User: How can a small protein grip a site that mixes greasy side chains, exposed loop backbone and positively charged lysines? The target is a CGGC domain-containing protein from Archaeoglobaceae, and the design is a 94-residue minibinder.

Target: MVKALIICCEKIRDRVCIGCERCLTAARERLGNFEKFDKVDIVGILGCGGCPGFVIPRLKLYKKWIEGFDDFDVVFIGNCIKAATSMGGCPMNLDKLVETVKNFTNKEVIVGTHPW

Starting binder: GVREIRRLQRRFRRALEGDPDDEETLLAIIDVGNRLFRLLRRRATSVEVYEDSRPRYVFIFRNDDDDVEEFEITVAMPSKLGGATPETLRRYFQ

Folding the sequences together gives this model.
Amino acid sequence: MVKALIICCEKIRDRVCIGCERCLTAARERLGNFEKFDKVDIVGILGCGGCPGFVIPRLKLYKKWIEGFDDFDVVFIGNCIKAATSMGGCPMNLDKLVETVKNFTNKEVIVGTHPW
Amino acid sequence: GVREIRRLQRRFRRALEGDPDDEETLLAIIDVGNRLFRLLRRRATSVEVYEDSRPRYVFIFRNDDDDVEEFEITVAMPSKLGGATPETLRRYFQ
Repeated sequence: MVKALIICCEKIRDRVCIGCERCLTAARERLGNFEKFDKVDIVGILGCGGCPGFVIPRLKLYKKWIEGFDDFDVVFIGNCIKAATSMGGCPMNLDKLVETVKNFTNKEVIVGTHPW
Repeated sequence: GVREIRRLQRRFRRALEGDPDDEETLLAIIDVGNRLFRLLRRRATSVEVYEDSRPRYVFIFRNDDDDVEEFEITVAMPSKLGGATPETLRRYFQ
């Protein structure tokens, strides 16, 4: 079993991608980038902090508000952020986001979630 | 207007100088930073992107007296938006 934290785009969440339904479904059914795991337990789906990108301040707040926040094995960067940075005008540099989140959490970071 | 942008920029800089692990500081960084970015992207004629030791966006626009002003937002992960026009910025953040 793997405990997964997902980071999503606050601009897309509940506007284009409702309820993070695709990520929740893919994790439950082990599809896309979840398929290599026997079981996925999503510990949270948290936002990017809004434009122009405040992921680390947002992660620090979550760490303060949630007991056992560090009790996850892997971080996924949602398809919404992947799309936002490539097509949707998000100012974040995806490669640097991955590096920064990896350095802050000391966890593996996987880009992308569901296959559709 | 420009007065609001200057006020927000002072608040943002003050927040960045605060305790980086303090809850109120973190909330201010996010809230003020979001508001600053929204206002600046609507008015900017161009934006410069720096990816060095102090990553940041430097927004360039003309004020009410037709003078050129520069405003910056420090970010952890600046994008490839250097040289962006107001139209490009509006498209990216609609």

Advisor: It has to cover the nonpolar surface while finding partners for the polar groups it takes away from water. Every structure and outcome here is computed, with nothing measured. Each candidate is built on and compared with the template, meaning the best design so far.

User: What do the binder changes Phe12Leu and Glu23Asp do?

Advisor: Phe12, in helix 1, rests against target Phe54. Glu23, in helix 2, touches target Leu61 and Trp65, hydrogen-bonding to the latter. The candidate ranks far lower. Asp23 keeps that bond and adds a salt bridge to target Lys64, but Leu12 makes no steady contact and the binder shifts. Leucine may be too short to replace the ring, though either change could be responsible.

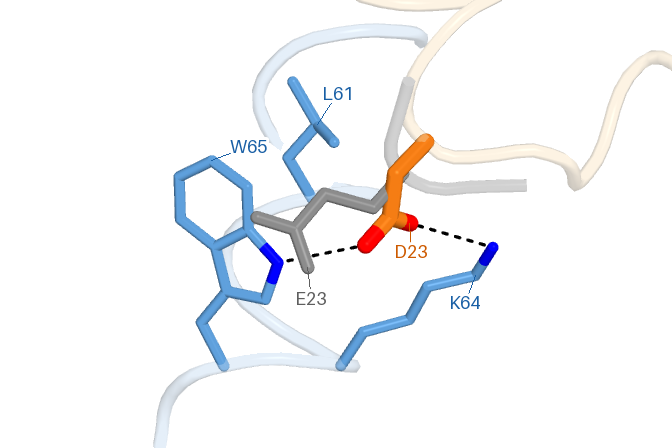
Glu23Asp is shown with the old side chain gray, the new one orange, and target Leu61, Lys64 and Trp65 blue. The close-ups each come from a single predicted structure, whose polar contacts are dashed; the description keeps to bonds found in a majority of the models.

User: And Asp21Glu with Tyr92Leu?

Advisor: Loop residue Asp21 forms a salt bridge with target Lys60 and a backbone hydrogen bond to target Lys64. Tyr92, in helix 3, lies against target Gly89. Predicted affinity falls. All those interactions survive, so the contacts don't explain the drop.

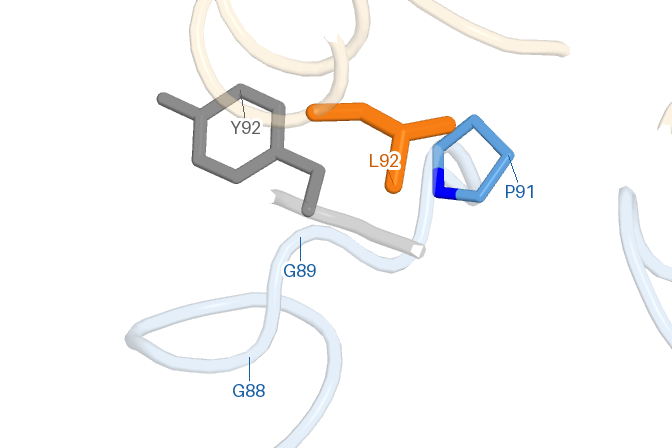
Tyr92Leu appears beside target Gly88, Gly89 and Pro91.

User: What about Glu24Asp and Ile73Val?

Advisor: Neither Glu24 in helix 2 nor Ile73 in strand 3 steadily touches the target. The pair is expected to help, and this candidate becomes the template. Both positions stay out of contact, but binder Leu81 gains a backbone hydrogen bond with target Val55 and contact with target Pro57, while binder Asn34 leaves target Phe54. The benefit is probably indirect.

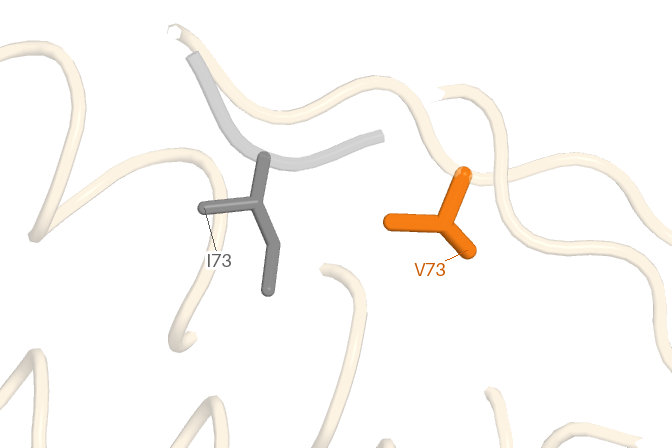
Ile73Val is shown with the old binder laid onto the new pose.

User: How do Asp31Arg and Phe59Met fare?

Advisor: Asp31 in helix 2 and Phe59 in strand 2 also lack steady target contacts. This time predicted affinity falls sharply. Met59 reaches target Pro52, but the binder moves and its Leu81 loses target Phe54, Val55 and Pro57. The new contact seems a poor trade for that loop's grip.

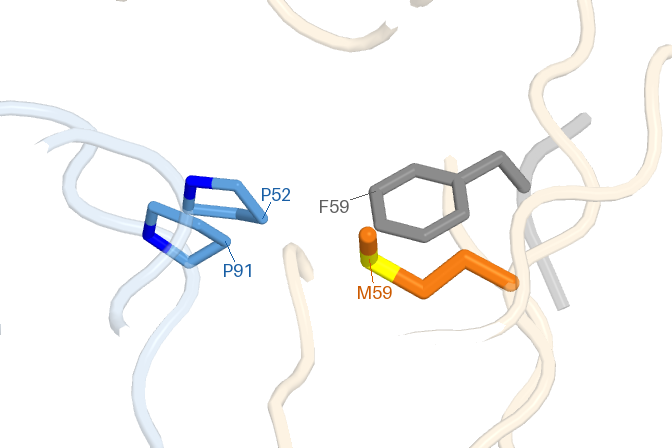
Phe59Met appears near target Pro52 and Pro91, with the old binder laid onto the new pose.

User: What happens with Gly83Ala and Ala84Pro?

Advisor: In the loop before helix 3, Gly83 bonds backbone to backbone with target Asn93, while Ala84 grazes target Pro52 and Pro91 through Asn93. The pair is predicted to be very harmful. Neither new residue holds a contact, and binder Thr85 loses target Lys96. Both changes restrict backbone angles, which may deny the loop the shape it needs.

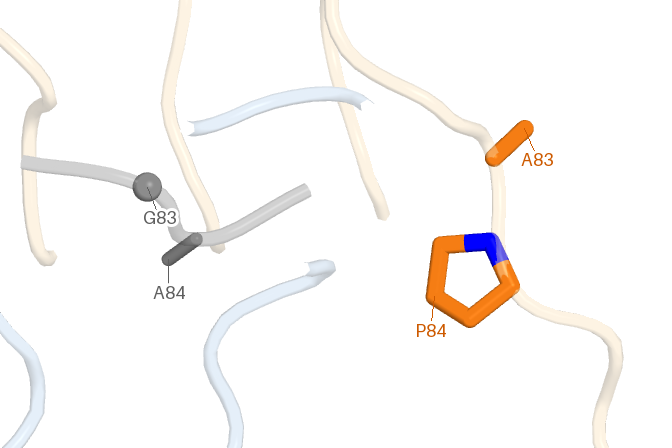
Gly83Ala and Ala84Pro are shown with the old binder superimposed on the new pose.

User: And Asp21Pro with Leu26Phe?

Advisor: Asp21 engages target Lys60 and Lys64, and Leu26 in helix 2 nestles among target Pro57, Lys60, Leu61 and Lys64. The candidate ranks much lower. It cannot be placed reliably, so its contacts are unknown. Proline removes the negative charge, and phenylalanine may crowd the space that leucine fills.

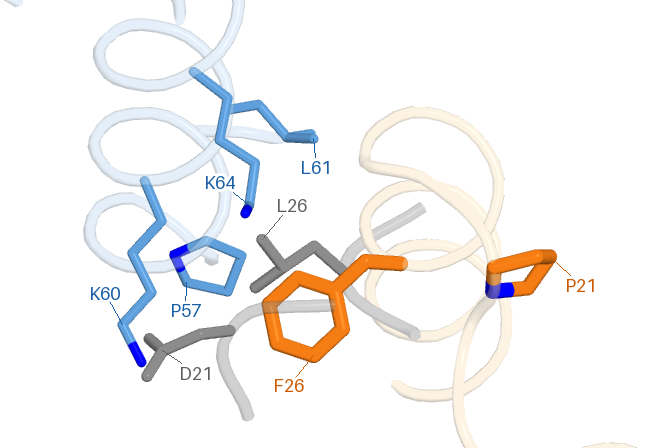
Leu26Phe and Asp21Pro are laid onto the template's pose beside target Pro57, Lys60, Leu61 and Lys64.

User: What about Asp21Leu and Leu27Ile?

Advisor: Asp21 has the same lysine partners, and Leu27 in helix 2 meets target Leu61 and Trp65. These changes are expected to hurt badly. Leu21 keeps the backbone bond but cannot form the salt bridge, Ile27 loses target Trp65, and the binder shifts, loosening its Leu81. Lost charge pairing and altered packing could both contribute.

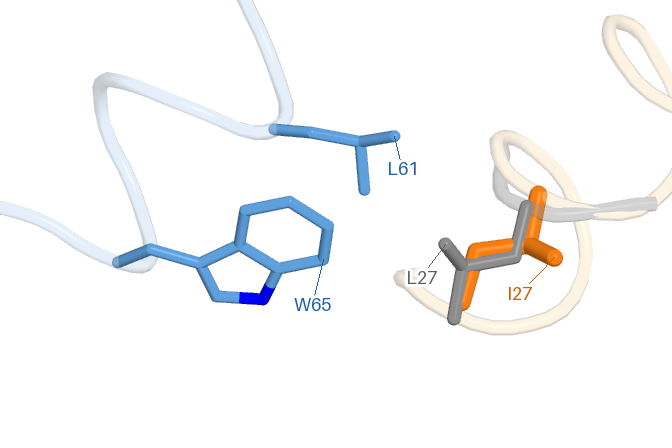
Leu27Ile is drawn with target Leu61 and Trp65.

User: What do Leu26Lys and Leu81Lys do?

Advisor: Leu26 sits against the target helix from Pro57 to Lys64. Leu81 touches target Phe54 and Pro57, and bonds through its backbone to target Val55 and Ile56. Predicted affinity falls steeply, and no dependable pose emerges. Positive charges probably suit neither the nonpolar patch nor the nearby target lysines.

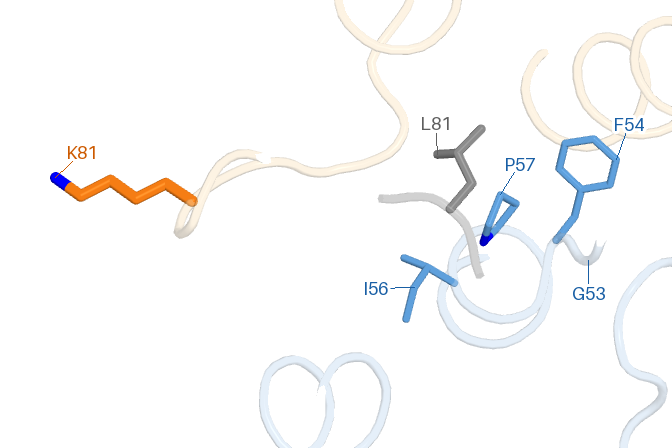
Leu81Lys is laid onto the template's pose near target Gly53, Phe54, Ile56 and Pro57.

User: And Leu26Phe paired with Ala84Leu?

Advisor: Leu26 lies along that same target helix, while Ala84 only brushes the target's loops. The candidate ranks far lower, again with no trustworthy placement. Excess bulk at binder position 26 is a plausible cause, but the accompanying change prevents a firm conclusion.

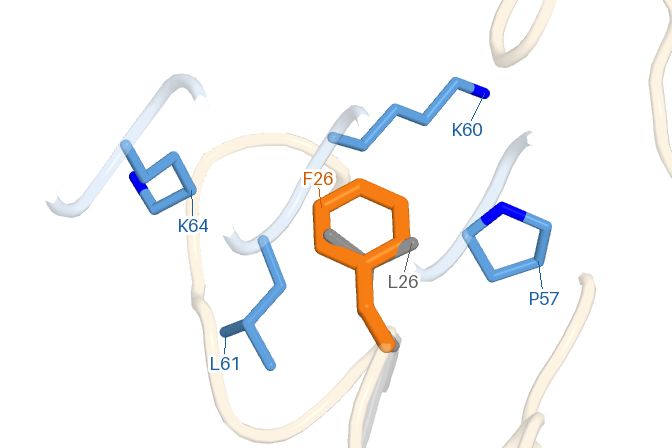
Leu26Phe appears among target Pro57, Lys60, Leu61 and Lys64.

User: How about Asp31Arg with Pro55Gly?

Advisor: Neither Asp31 nor Pro55, in binder strand 2, has a steady target partner. Predicted affinity rises greatly, making this the new template. The changed residues remain out of contact, yet binder Asn34 and Phe37 now meet target Phe54, and binder Tyr57 hydrogen-bonds to target Lys96. Removing proline may let the strand settle differently. Asp31Arg also appears in the much lower-ranked Phe59Met candidate, so its own effect is unclear.

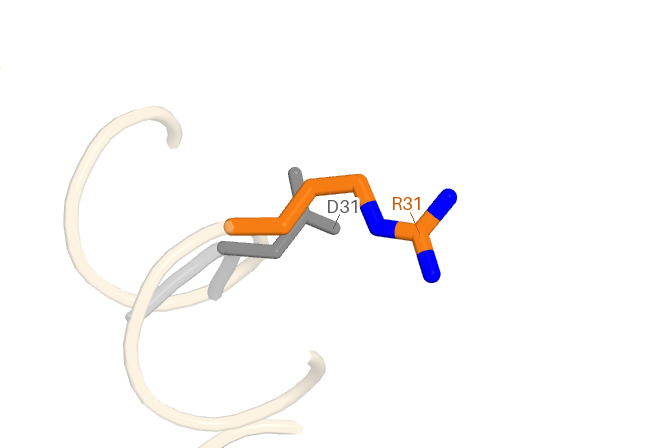
Asp31Arg is shown with no target residue near enough to draw.

User: What follows from Gly82Met and Tyr92Met?

Advisor: The backbone of loop residue Gly82 bonds to target Thr100, and Tyr92 now covers target Cys51, Gly89, Cys90 and Pro91. The pair is predicted to be harmful. Met82 keeps its bond and reaches target Pro52, but Met92 loses target Gly89 and Cys90, and binder Tyr57 loses its hydrogen bond. A flat ring may cover this target loop better than a flexible chain.

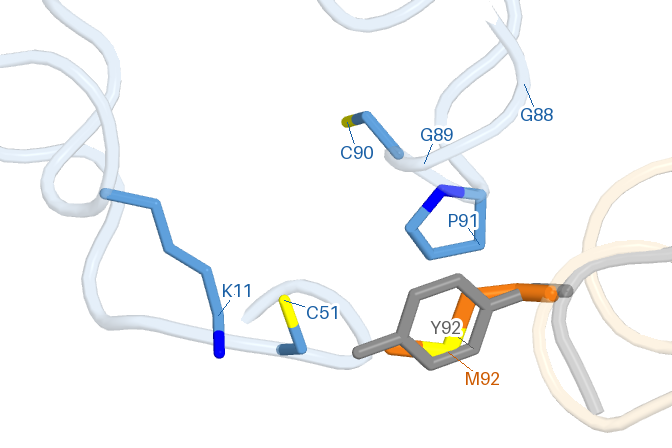
Tyr92Met is drawn with target Cys51, Gly89, Cys90 and Pro91.

User: And Gly83Ala with Thr88Ser?

Advisor: Gly83 bonds to target Asn93. Thr88, in helix 3, hydrogen-bonds to the backbone of target Pro91 and leans on target Pro91, Met92 and Asn93. This candidate ranks lower. Both bonds persist, and Ala83 adds contact with target Met92, Lys96 and Leu97. However, Ser88 loses threonine's packing, and binder Phe37, Leu89 and Tyr92 shed contacts. Alanine's methyl may nudge the neighboring surfaces apart.

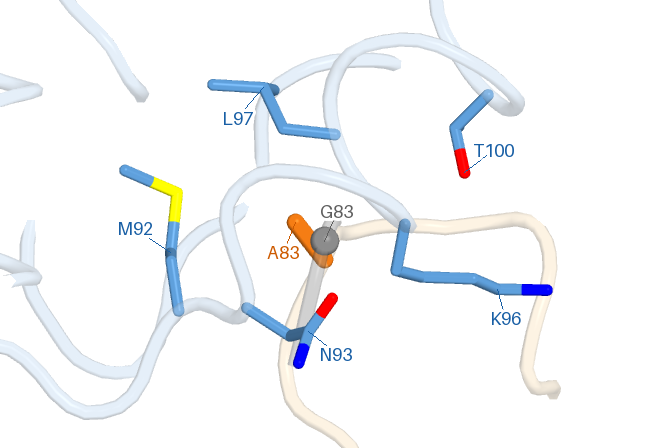
Gly83Ala appears beside target Met92, Asn93, Lys96 and Leu97.

User: What if Thr88Ser comes with Pro20Ser?

Advisor: Thr88 has the contacts just described, and loop residue Pro20 offers its backbone to target Lys60. The pair is predicted to be harmless, ranking about level, and the template stays. Both serines preserve the hydrogen bonds, although Ser88 again loses packing. This points toward Gly83Ala as the previous candidate's problem, without proving it.

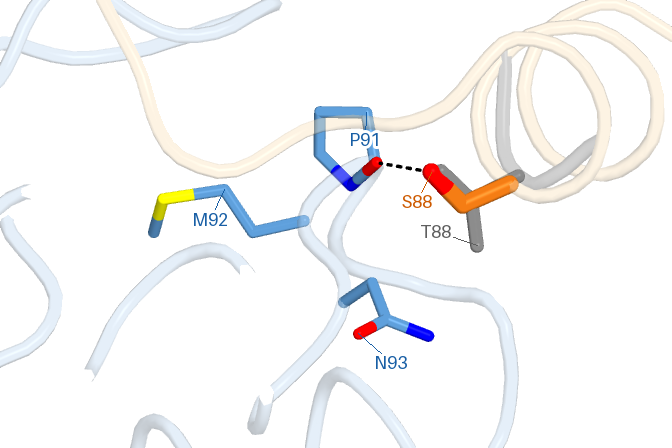
Thr88Ser is shown against target Pro91, Met92 and Asn93.

User: How do Asn34Gln and Ala84Val compare?

Advisor: Asn34, in helix 2, bonds to the backbone of target Gly49 and Cys51 and touches target Gly50 and Phe54. Ala84 skims the target around Pro91. Predicted affinity is essentially unchanged, so the template is kept. Gln34 retains target Gly49 and Phe54, while Val84 settles against target Pro91 and Met92. The added packing may offset the lost hydrogen bonding.

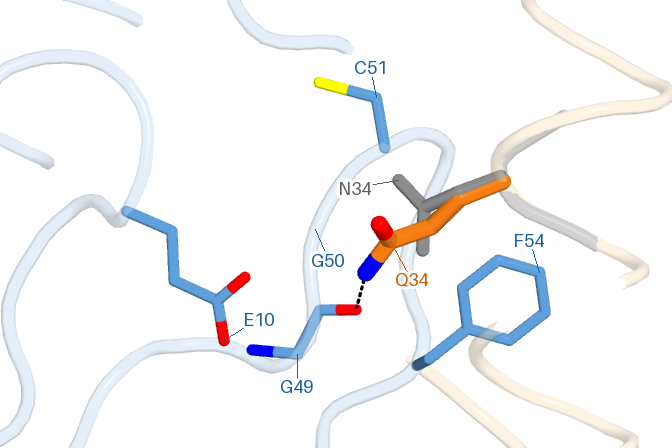
Asn34Gln is drawn with target Gly49, Gly50, Cys51 and Phe54.

User: What about Phe37Trp and Thr88Tyr?

Advisor: Phe37, in helix 2, contacts target Pro52 and Phe54, and Thr88 holds the target's Pro91 loop. The changes are expected to hurt severely. The binder shifts, Trp37 meets target Cys51, Pro52 and Pro91, and Tyr88 has no lasting contact. The larger rings probably cannot fit the template's arrangement.

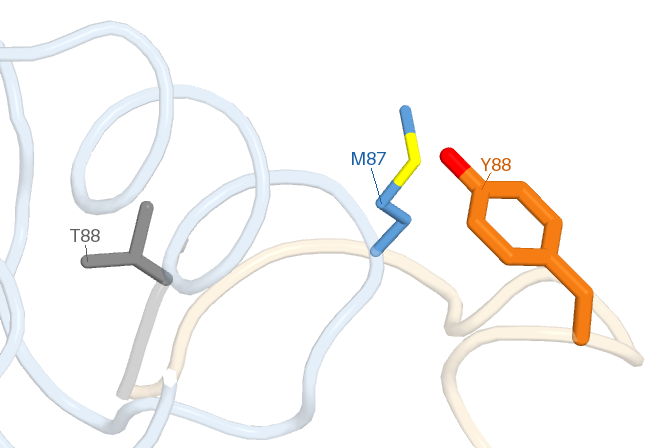
Thr88Tyr appears near target Met87, with the old binder laid onto the new pose.

User: And Phe37Tyr with Thr88Trp?

Advisor: Again Phe37 starts on target Pro52 and Phe54, and Thr88 on the target's Pro91 loop. The candidate ranks far lower. In a shifted pose, Tyr37 trades target Phe54 for Cys51 and Pro91, and Trp88 disengages. Bulk at binder position 88 is a likely culprit, though position 37 may share the blame.

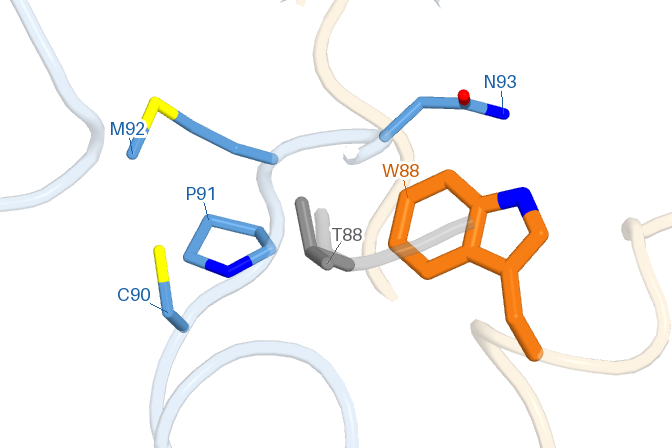
Thr88Trp is shown by target Cys90, Pro91, Met92 and Asn93, with the old binder laid onto the new pose.

User: Which design ranks highest overall?

Advisor: The one carrying Glu24Asp, Asp31Arg, Pro55Gly and Ile73Val. Its predicted affinity is far above that of the start, although none of these residues steadily touches the target.

Final binder: GVREIRRLQRRFRRALEGDPDDEDTLLAIIRVGNRLFRLLRRRATSVEVYEDSRGRYVFIFRNDDDDVEEFEVTVAMPSKLGGATPETLRRYFQ

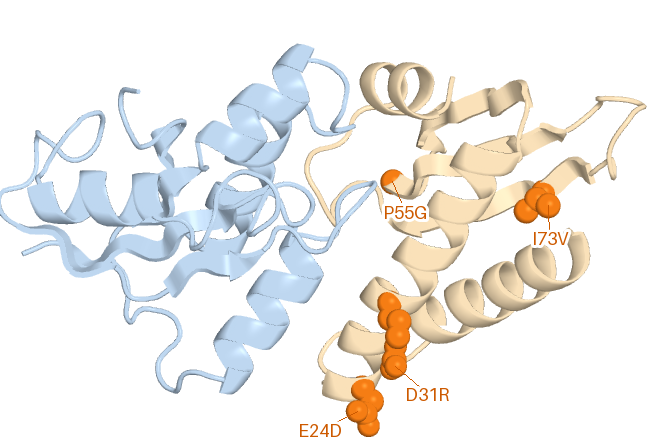
The whole complex shows the target in pale blue and the binder in pale orange, with changed side chains as orange spheres.

User: So what does this target want from a binder?

Advisor: The predictions favor nonpolar cover for target Pro52, Phe54, Pro57 and Leu61, supplied by binder residues including Phe12, Leu26, Leu27, Ile30, Phe37 and Leu81. Around that patch, they favor binder Asp21 pairing with target Lys60, an amide at binder position 34, and backbone hydrogen bonds from the binder's Leu81 to Gly83 loop. Against the target's Pro91 loop, they prefer a small hydroxyl side chain at binder position 88 and tyrosine at 92.

Because the changes come in pairs, the warnings are inferences: avoid lysine at binder positions 26 and 81, large rings at 26 and 88, losing the acid at 21, and stiffening the loop at Gly83. The predictions also favor exploring positions outside the interface, which may improve how the contacting residues sit.